Designing a minibinder against the transcriptional repressor SmtB

The target is the transcriptional repressor SmtB from Methanobacteriaceae.

Target sequence: MDNQKDIFNVGEDVCSINLVHEKSVKNAKKALLTEDVYTDLSDTFRIFGNPTRLKIMSLLAVEDLCVCDISEALSMSQSAVSHQLRTLRGQNLVKFKKEGKQARYSLSDRHVVEILKIGIEHVLE

Starting binder sequence: SPADEADVALFETFLDVYDEAIAAGGLTPETERKFEILLAEFSRRMPPDDDLFRQFRVMYAELRAQ

This is the structural model for those sequences.
Amino acid sequence: MDNQKDIFNVGEDVCSINLVHEKSVKNAKKALLTEDVYTDLSDTFRIFGNPTRLKIMSLLAVEDLCVCDISEALSMSQSAVSHQLRTLRGQNLVKFKKEGKQARYSLSDRHVVEILKIGIEHVLE
Amino acid sequence: SPADEADVALFETFLDVYDEAIAAGGLTPETERKFEILLAEFSRRMPPDDDLFRQFRVMYAELRAQ
């Protein structure tokens, strides 16, 4: 009968109701970042979560465009486009550059492009 | 360039005043005064066919039409 005690007393081999796997939890917690990172990431995804802004970013993934071009492509007023672009720029998702008379928008970096593409790929699967 | 960056800063100042007017439900005497000051500054810095100056005029005209 001593073998039944050994079978039931194998330490953390057996998962039971309410038994926390402490080693797995400790290892998983090492992946946690600071609260500020999660706040910033959450704010970024909140700005992505708008169909109009996603359309604007999709256009800018292909071409650097001025407000007039975006307005024409989306059949939106220039005021509405400018307001959306200001929101995107405030979250560092687009950048704005003036060269002489021309003012053109682009996606801020390749990470923004990749987030947009991966999201679209997921939805279209 | 520093000049191009100054033009962008001017336009961002305009967008701040634009948001102020929208929050107030349209033009107020105060925001209209600020837009007239901005109009003079845009006219001083940029030719009429500059993208930022054109954009300012379009958006200001839309706001005045409300």
């Amino acid at each position: 009968m001593d073998n039944q005690k050994d079978i039931f007393n194998v330490g953390e081999d057996v998962c039971s109701i309410n038994l926390v796997h402490e080693k797995s939890v400790k290892n998983a917690k090492k992946a946690l970042l600071t609260e500020d990172v999660y706040t910033d990431l959450s704010d970024t995804f909140r700005i992505f979560g708008n169909p109009t802004r996603l359309k604007i970013m999709s256009l800018l993934a292909v071409e650097d465009l001025c407000v007039c071009d975006i307005s024409e492509a989306l059949s939106m007023s220039q005021s509405a486009v400018s307001h959306q672009l200001r929101t995107l720029r405030g979250q560092n998702l687009v950048k704005f550059k003036k060269e002489g008379k021309q003012a053109r928008y682009s996606l801020s970096d390749r990470h923004v492009v990749e987030i947009l593409k991966i999201g679209i790929e997921h939805v279209l699967e | 360039s520093p000049a191009d960056e100054a033009d962008v800063a001017l336009f961002e100042t305009f967008l701040d005043v634009y948001d102020e007017a929208i929050a107030a439900g349209g033009l107020t005497p105060e925001t209209e005064r600020k837009f007239e000051i901005l109009l003079a500054e845009f006219s001083r810095r940029m030719p009429p066919d500059d993208d930022l100056f054109r954009q300012f005029r379009v958006m200001y005209a839309e706001l005045r039409a409300q």

All structures and effects on binding described here are inferred by computation, and none has been observed in an experiment.

The first design, D19->E + D50->Q, is predicted to weaken binding greatly. In the starting binder, D19 on helix 1 forms a salt bridge with the target's R86, and D50, in the loop before helix 3, forms another with the target's K98. Glutamate keeps the charge at position 19 but lengthens the side chain, whereas glutamine removes the charge at position 50. The variant cannot be placed reliably on the target, so its contacts are unknown and neither mutation can be singled out.

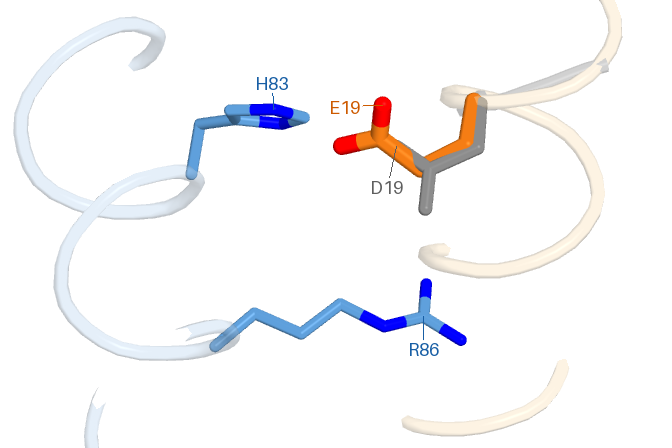
D19->E near the target's H83 and R86, with the variant overlaid on the earlier pose, the old side chain in gray, the new one in orange and target residues in blue. In every panel, a dashed line is a polar contact in that particular model; the description keeps to bonds found in a majority of the models.

D19->S alone leaves predicted binding essentially unchanged. Serine replaces the salt bridge to the target's R86 with a hydrogen bond to the same residue. A small polar side chain appears sufficient here, even without a charge. The starting binder remains the current lead.

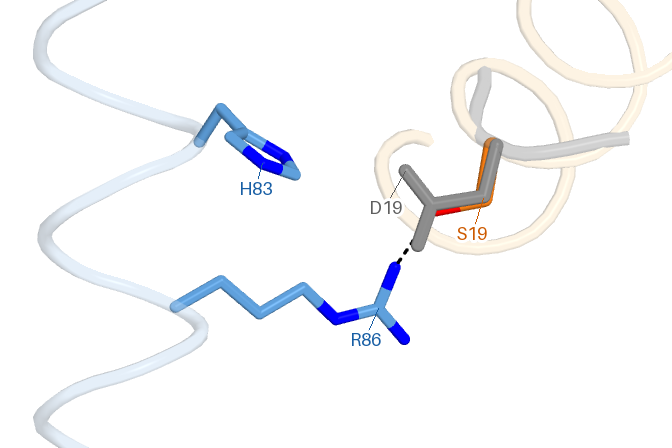
D19->S beside the target's H83 and R86.

With D50->S + Q55->E, the prediction is for much weaker binding. Serine cannot keep the loop's salt bridge to the target's K98. Glutamate brings a charge to helix 3, where Q55 rests against the target's V67 and forms a hydrogen bond with its S82. Again no dependable model of the complex emerges. The loss of D50 is common to both unfavorable designs, which casts suspicion on it, although each also carries another mutation.

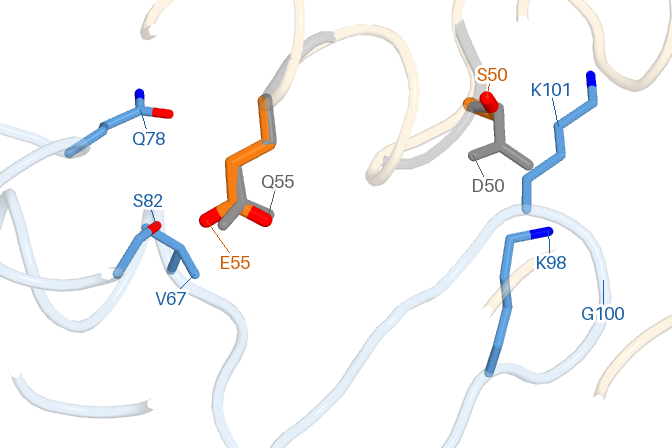
D50->S + Q55->E overlaid on the earlier pose, among the target's V67, Q78, S82, K98, G100 and K101.

V58->A has no appreciable effect on predicted binding. The valine, on helix 3, lies against the target's Q78, and the smaller alanine only grazes that residue. This nonpolar contact seems to contribute little, and the mutation is not kept.

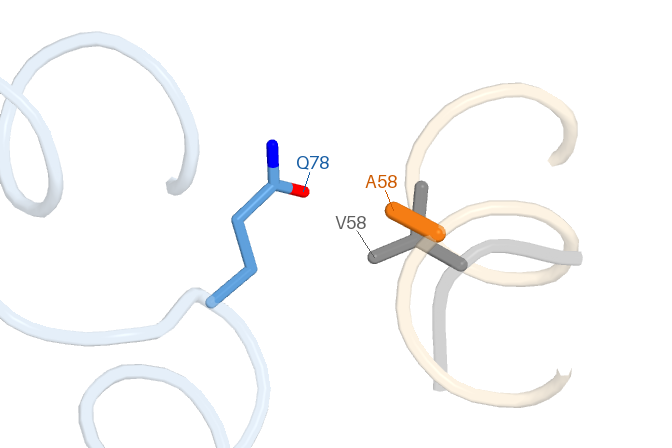
V58->A next to the target's Q78.

Predicted binding also stays about the same with R57->L. Neither arginine nor leucine at this helix 3 position makes lasting contact with the target, which probably explains why exchanging a charged side chain for a hydrophobic one matters so little. The current lead is unchanged.

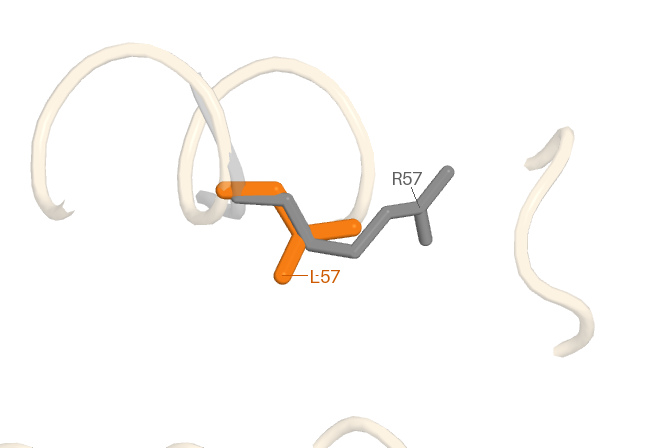
R57->L, with no target residue near enough to be shown.

Y18->D is predicted to strengthen binding. The tyrosine on helix 1 forms a hydrogen bond with the target's S79, whereas the shorter aspartate gives up that bond and only brushes the target's H83. New contacts appear on helix 3, between the binder's R54 and the target's C68 and between the binder's M59 and the target's H83. The aspartate's own contact does not explain the gain, which may instead come from a small shift in how the binder sits. This design becomes the current lead.

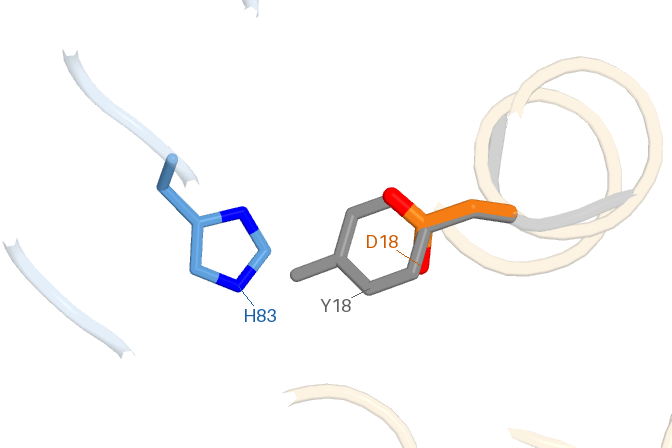
Y18->D near the target's H83, with the previous binder overlaid on the new pose.

Adding L15->M + D51->E is expected to weaken binding. On helix 1, methionine keeps the leucine's contact with the target's R86 and extends to R89. At the start of helix 3, D51 fits against the target's K101, Q102 and A103, with hydrogen bonds to the backbones of K101 and A103. Glutamate preserves these bonds but fits closely only against A103. The binder's R54 trades its contact with the target's C68 for a hydrogen bond to Q78, and the binder's D50 loses contact with the target's K101. The longer side chain at position 51 may disturb the adjoining loop, but the two mutations cannot be separated, and neither is kept.

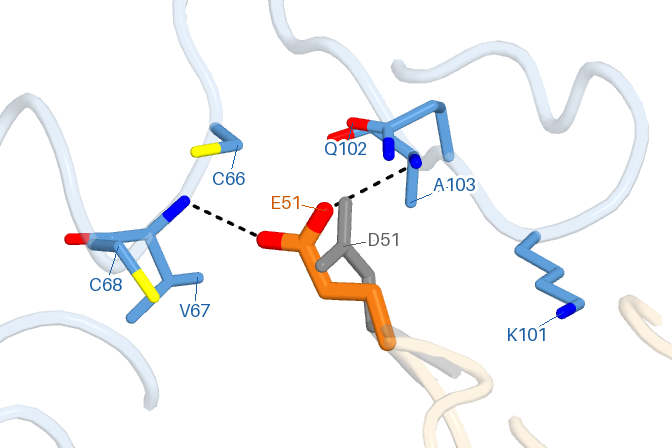
D51->E among the target's C66, V67, C68, K101, Q102 and A103.

For F11->K + P47->E, the models indicate a severe weakening of binding. In the current lead, F11 on helix 1 meets the target's F96, and P47 in the loop leans against the target's K101. The variant has no trustworthy bound arrangement to inspect. Lysine would replace a ring with a positive charge near F96 and the target's R89, while glutamate would remove the proline's restraint on the loop. Either could be responsible on this evidence.

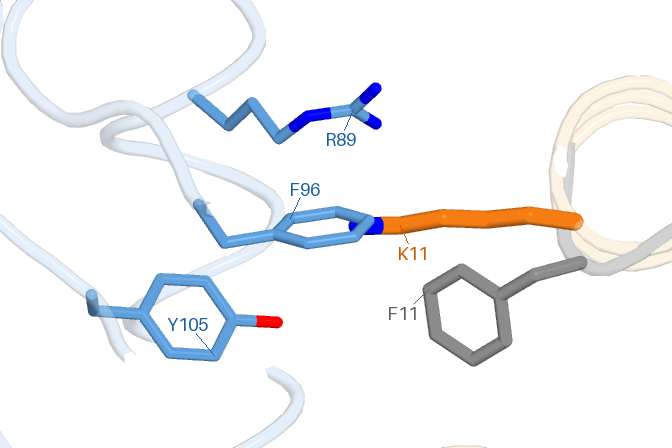
F11->K overlaid on the earlier pose, near the target's R89, F96 and Y105.

P47->E by itself is predicted to neither strengthen nor weaken binding noticeably. Glutamate lies against the target's K101 much as proline does, without forming a salt bridge. This tolerance points to F11->K as the likely cause of the preceding loss, perhaps because a lysine is poorly suited to an aromatic surface bordered by arginine. The current lead retains P47.

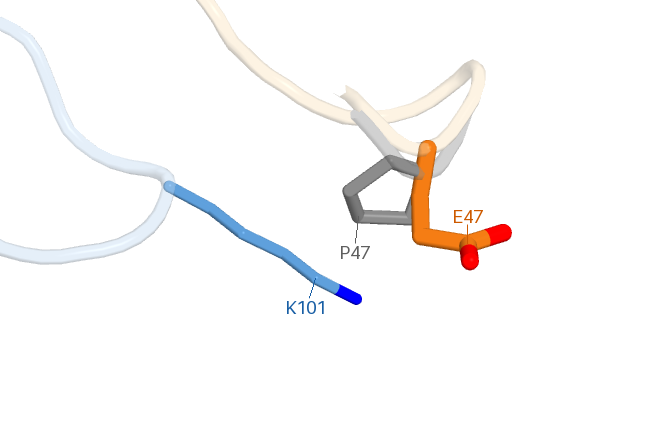
P47->E alongside the target's K101.

The combination D51->E + Q55->E weakens binding in the prediction. E51 keeps the hydrogen bonds to the target backbone and reaches the target's C66, but no longer fits against K101. In the current lead, Q55 touches the target's V67 and forms a hydrogen bond with its Y105, and E55 retains both interactions while lying closer against Y105. The binder's D50 once more loses contact with the target's K101. Both designs containing E51 share this loss, suggesting that the longer side chain unsettles the loop, though the new charge at position 55 may also contribute. The pair is set aside.

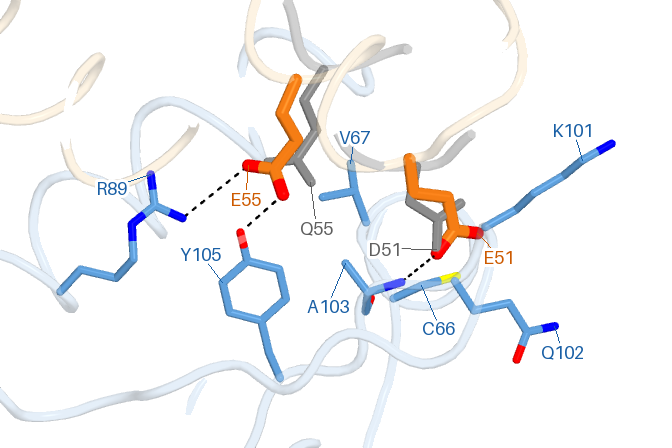
D51->E + Q55->E with the target's C66, V67, R89, K101, Q102, A103 and Y105.

Weaker binding is also predicted for D51->H alone. Histidine maintains the aspartate's contacts, adds one with the target's C66 and forms a hydrogen bond with its Q102. However, the binder's D50 separates from the target's K101, and the binder's R54 from the target's C68. Every larger residue tried at position 51 thus coincides with the same loss in the loop. The compact aspartate, a common residue at the start of helices, probably suits this junction better, and it stays in the current lead.

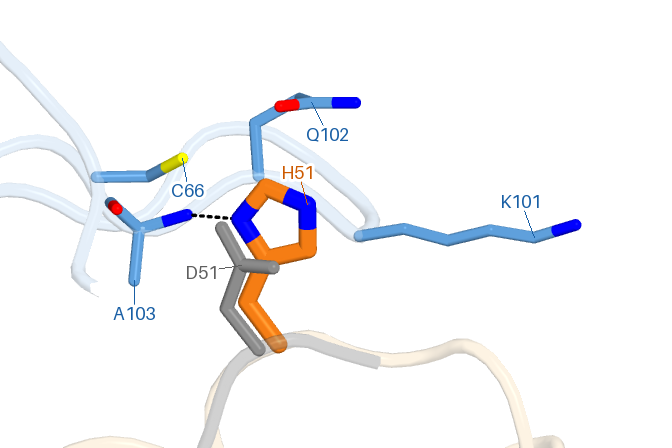
D51->H among the target's C66, K101, Q102 and A103.

D18->F + Q55->N yields a predicted strengthening of binding. Where D18 has only a glancing contact with the target's H83, phenylalanine settles against the target's S79. The shorter N55 still touches the target's V67, but its hydrogen bond goes to Q78 instead of Y105. Helix 1 also engages the target's R86 more fully, through salt bridges from E12 and D16 and a hydrogen bond from the backbone of L15. These gains plausibly outweigh the loss of the binder's R54 and M59 contacts with the target's C68 and H83, respectively. Neither mutation can be credited alone, and both pass into the current lead.

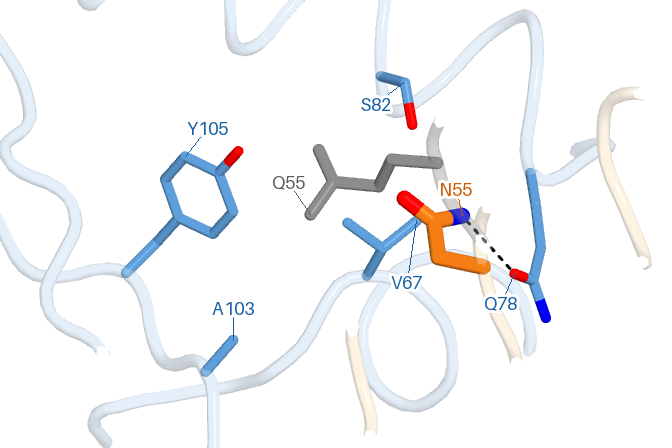
Q55->N with the target's V67, Q78, S82, A103 and Y105.

D50->K is predicted to weaken binding drastically. The aspartate forms a salt bridge with the target's K98 and touches its K101, so the mutation puts a positive charge beside two lysines. No convincing complex is obtained, and repulsion is a reasonable inference. Since the designs with neutral glutamine or serine here also fare badly, the simplest common explanation is loss of the negative charge. D50 is retained.

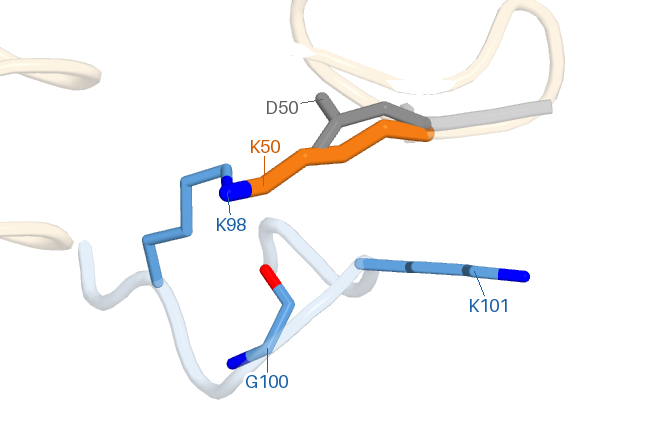
D50->K overlaid on the earlier pose, near the target's K98, G100 and K101.

With V8->Q + M59->Q, binding is computed to weaken. On helix 1, Q8 keeps the valine's contacts with the target's F96 and K98, adds K97 and forms a hydrogen bond with the K98 backbone. On helix 3, M59 spans the target's Q78, S79 and S82, whereas Q59 keeps only S82 and forms a hydrogen bond with R86. The binder's E12, L15 and F18 gain contacts with the target's F96, R89 and R86, respectively, but the bonds from E12, D16 and the L15 backbone to R86 disappear. Disruption of that network may account for the result, although the responsible mutation is unresolved. Neither is carried forward.

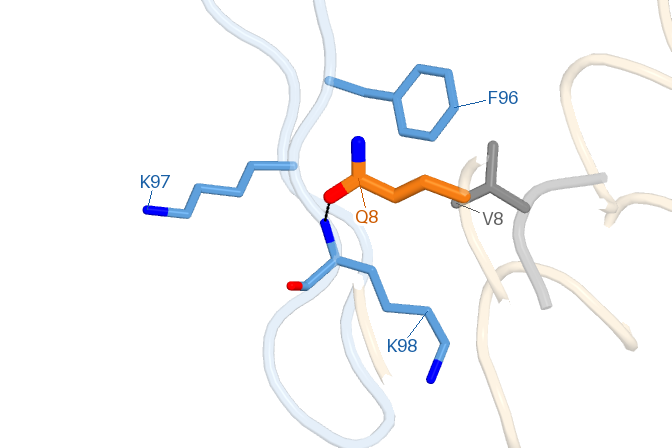
V8->Q beside the target's F96, K97 and K98.

F11->H is predicted to strengthen binding substantially. In the current lead, the phenylalanine has only marginal contact with the target's F96, while histidine rests firmly against it. Unlike lysine, histidine preserves a flat ring and is usually mostly uncharged at neutral pH. Its smaller, more polar ring may fit this site better, though the contact alone hardly explains so large an effect. The variant becomes the current lead.

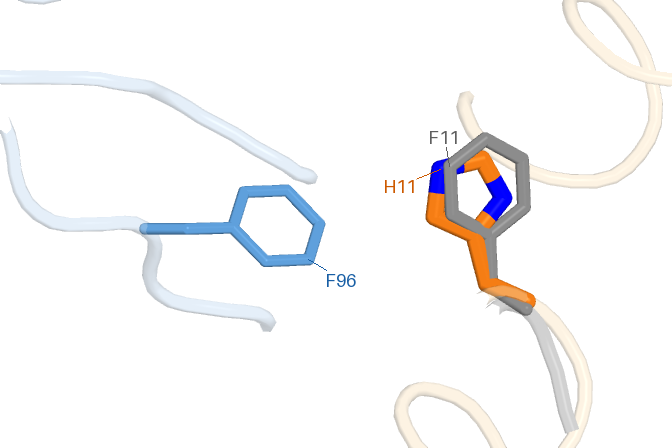
F11->H next to the target's F96.

D7->H, in turn, is expected to weaken binding. Histidine on helix 1 still touches the target's K98 but loses the aspartate's salt bridge to it, and the binder's D4 loses its hydrogen bond to the backbone of the target's G100. Proximity to K98 apparently cannot substitute for a complementary charge, and D7 is kept.

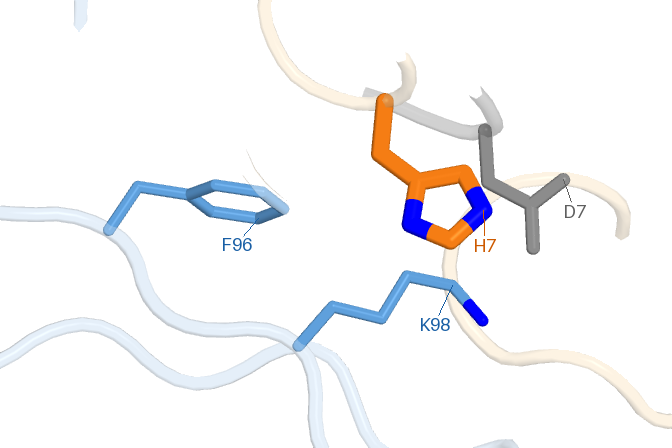
D7->H near the target's F96 and K98.

The best design overall carries F11->H + Y18->F + Q55->N, with position 18 having passed through aspartate. It has a confidently modelled interface and is predicted to bind far more strongly than the starting binder.

Final binder sequence: SPADEADVALHETFLDVFDEAIAAGGLTPETERKFEILLAEFSRRMPPDDDLFRNFRVMYAELRAQ

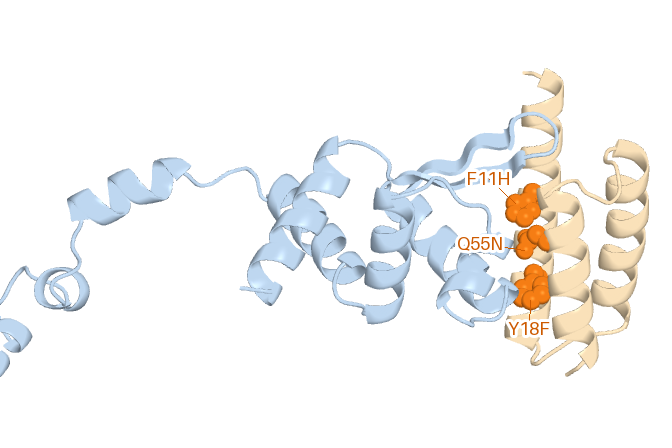
The final complex, with the target in pale blue, the binder in pale orange and side chains that differ from the start as orange spheres.

Taken together, the predictions favor a binder that meets SmtB's basic residues with acidic side chains. The clearest cases are the binder's D50 and D7, both paired with the target's K98. The binder's E12 and D16 engage the target's R86, E12 also reaches R89, and D49 pairs with K101, although these positions are not tested by mutation. Position 51 favors a compact aspartate that bonds to the target backbone while leaving the neighboring loop in place.

Against the target's F96, the models prefer histidine at binder position 11, accompanied by the nonpolar V8 and L52. Near the target's Q78 and S79, they favor F18 and N55 as a pair, with M59 and the hydrogen-bonding E62 completing that patch. Positions 19, 47, 57 and 58 tolerate serine, glutamate, leucine and alanine, respectively. The predictions argue against removing the negative charge at position 7 or 50, placing lysine at 11, enlarging residue 51, or gaining new contacts at the expense of the bonds to the target's R86.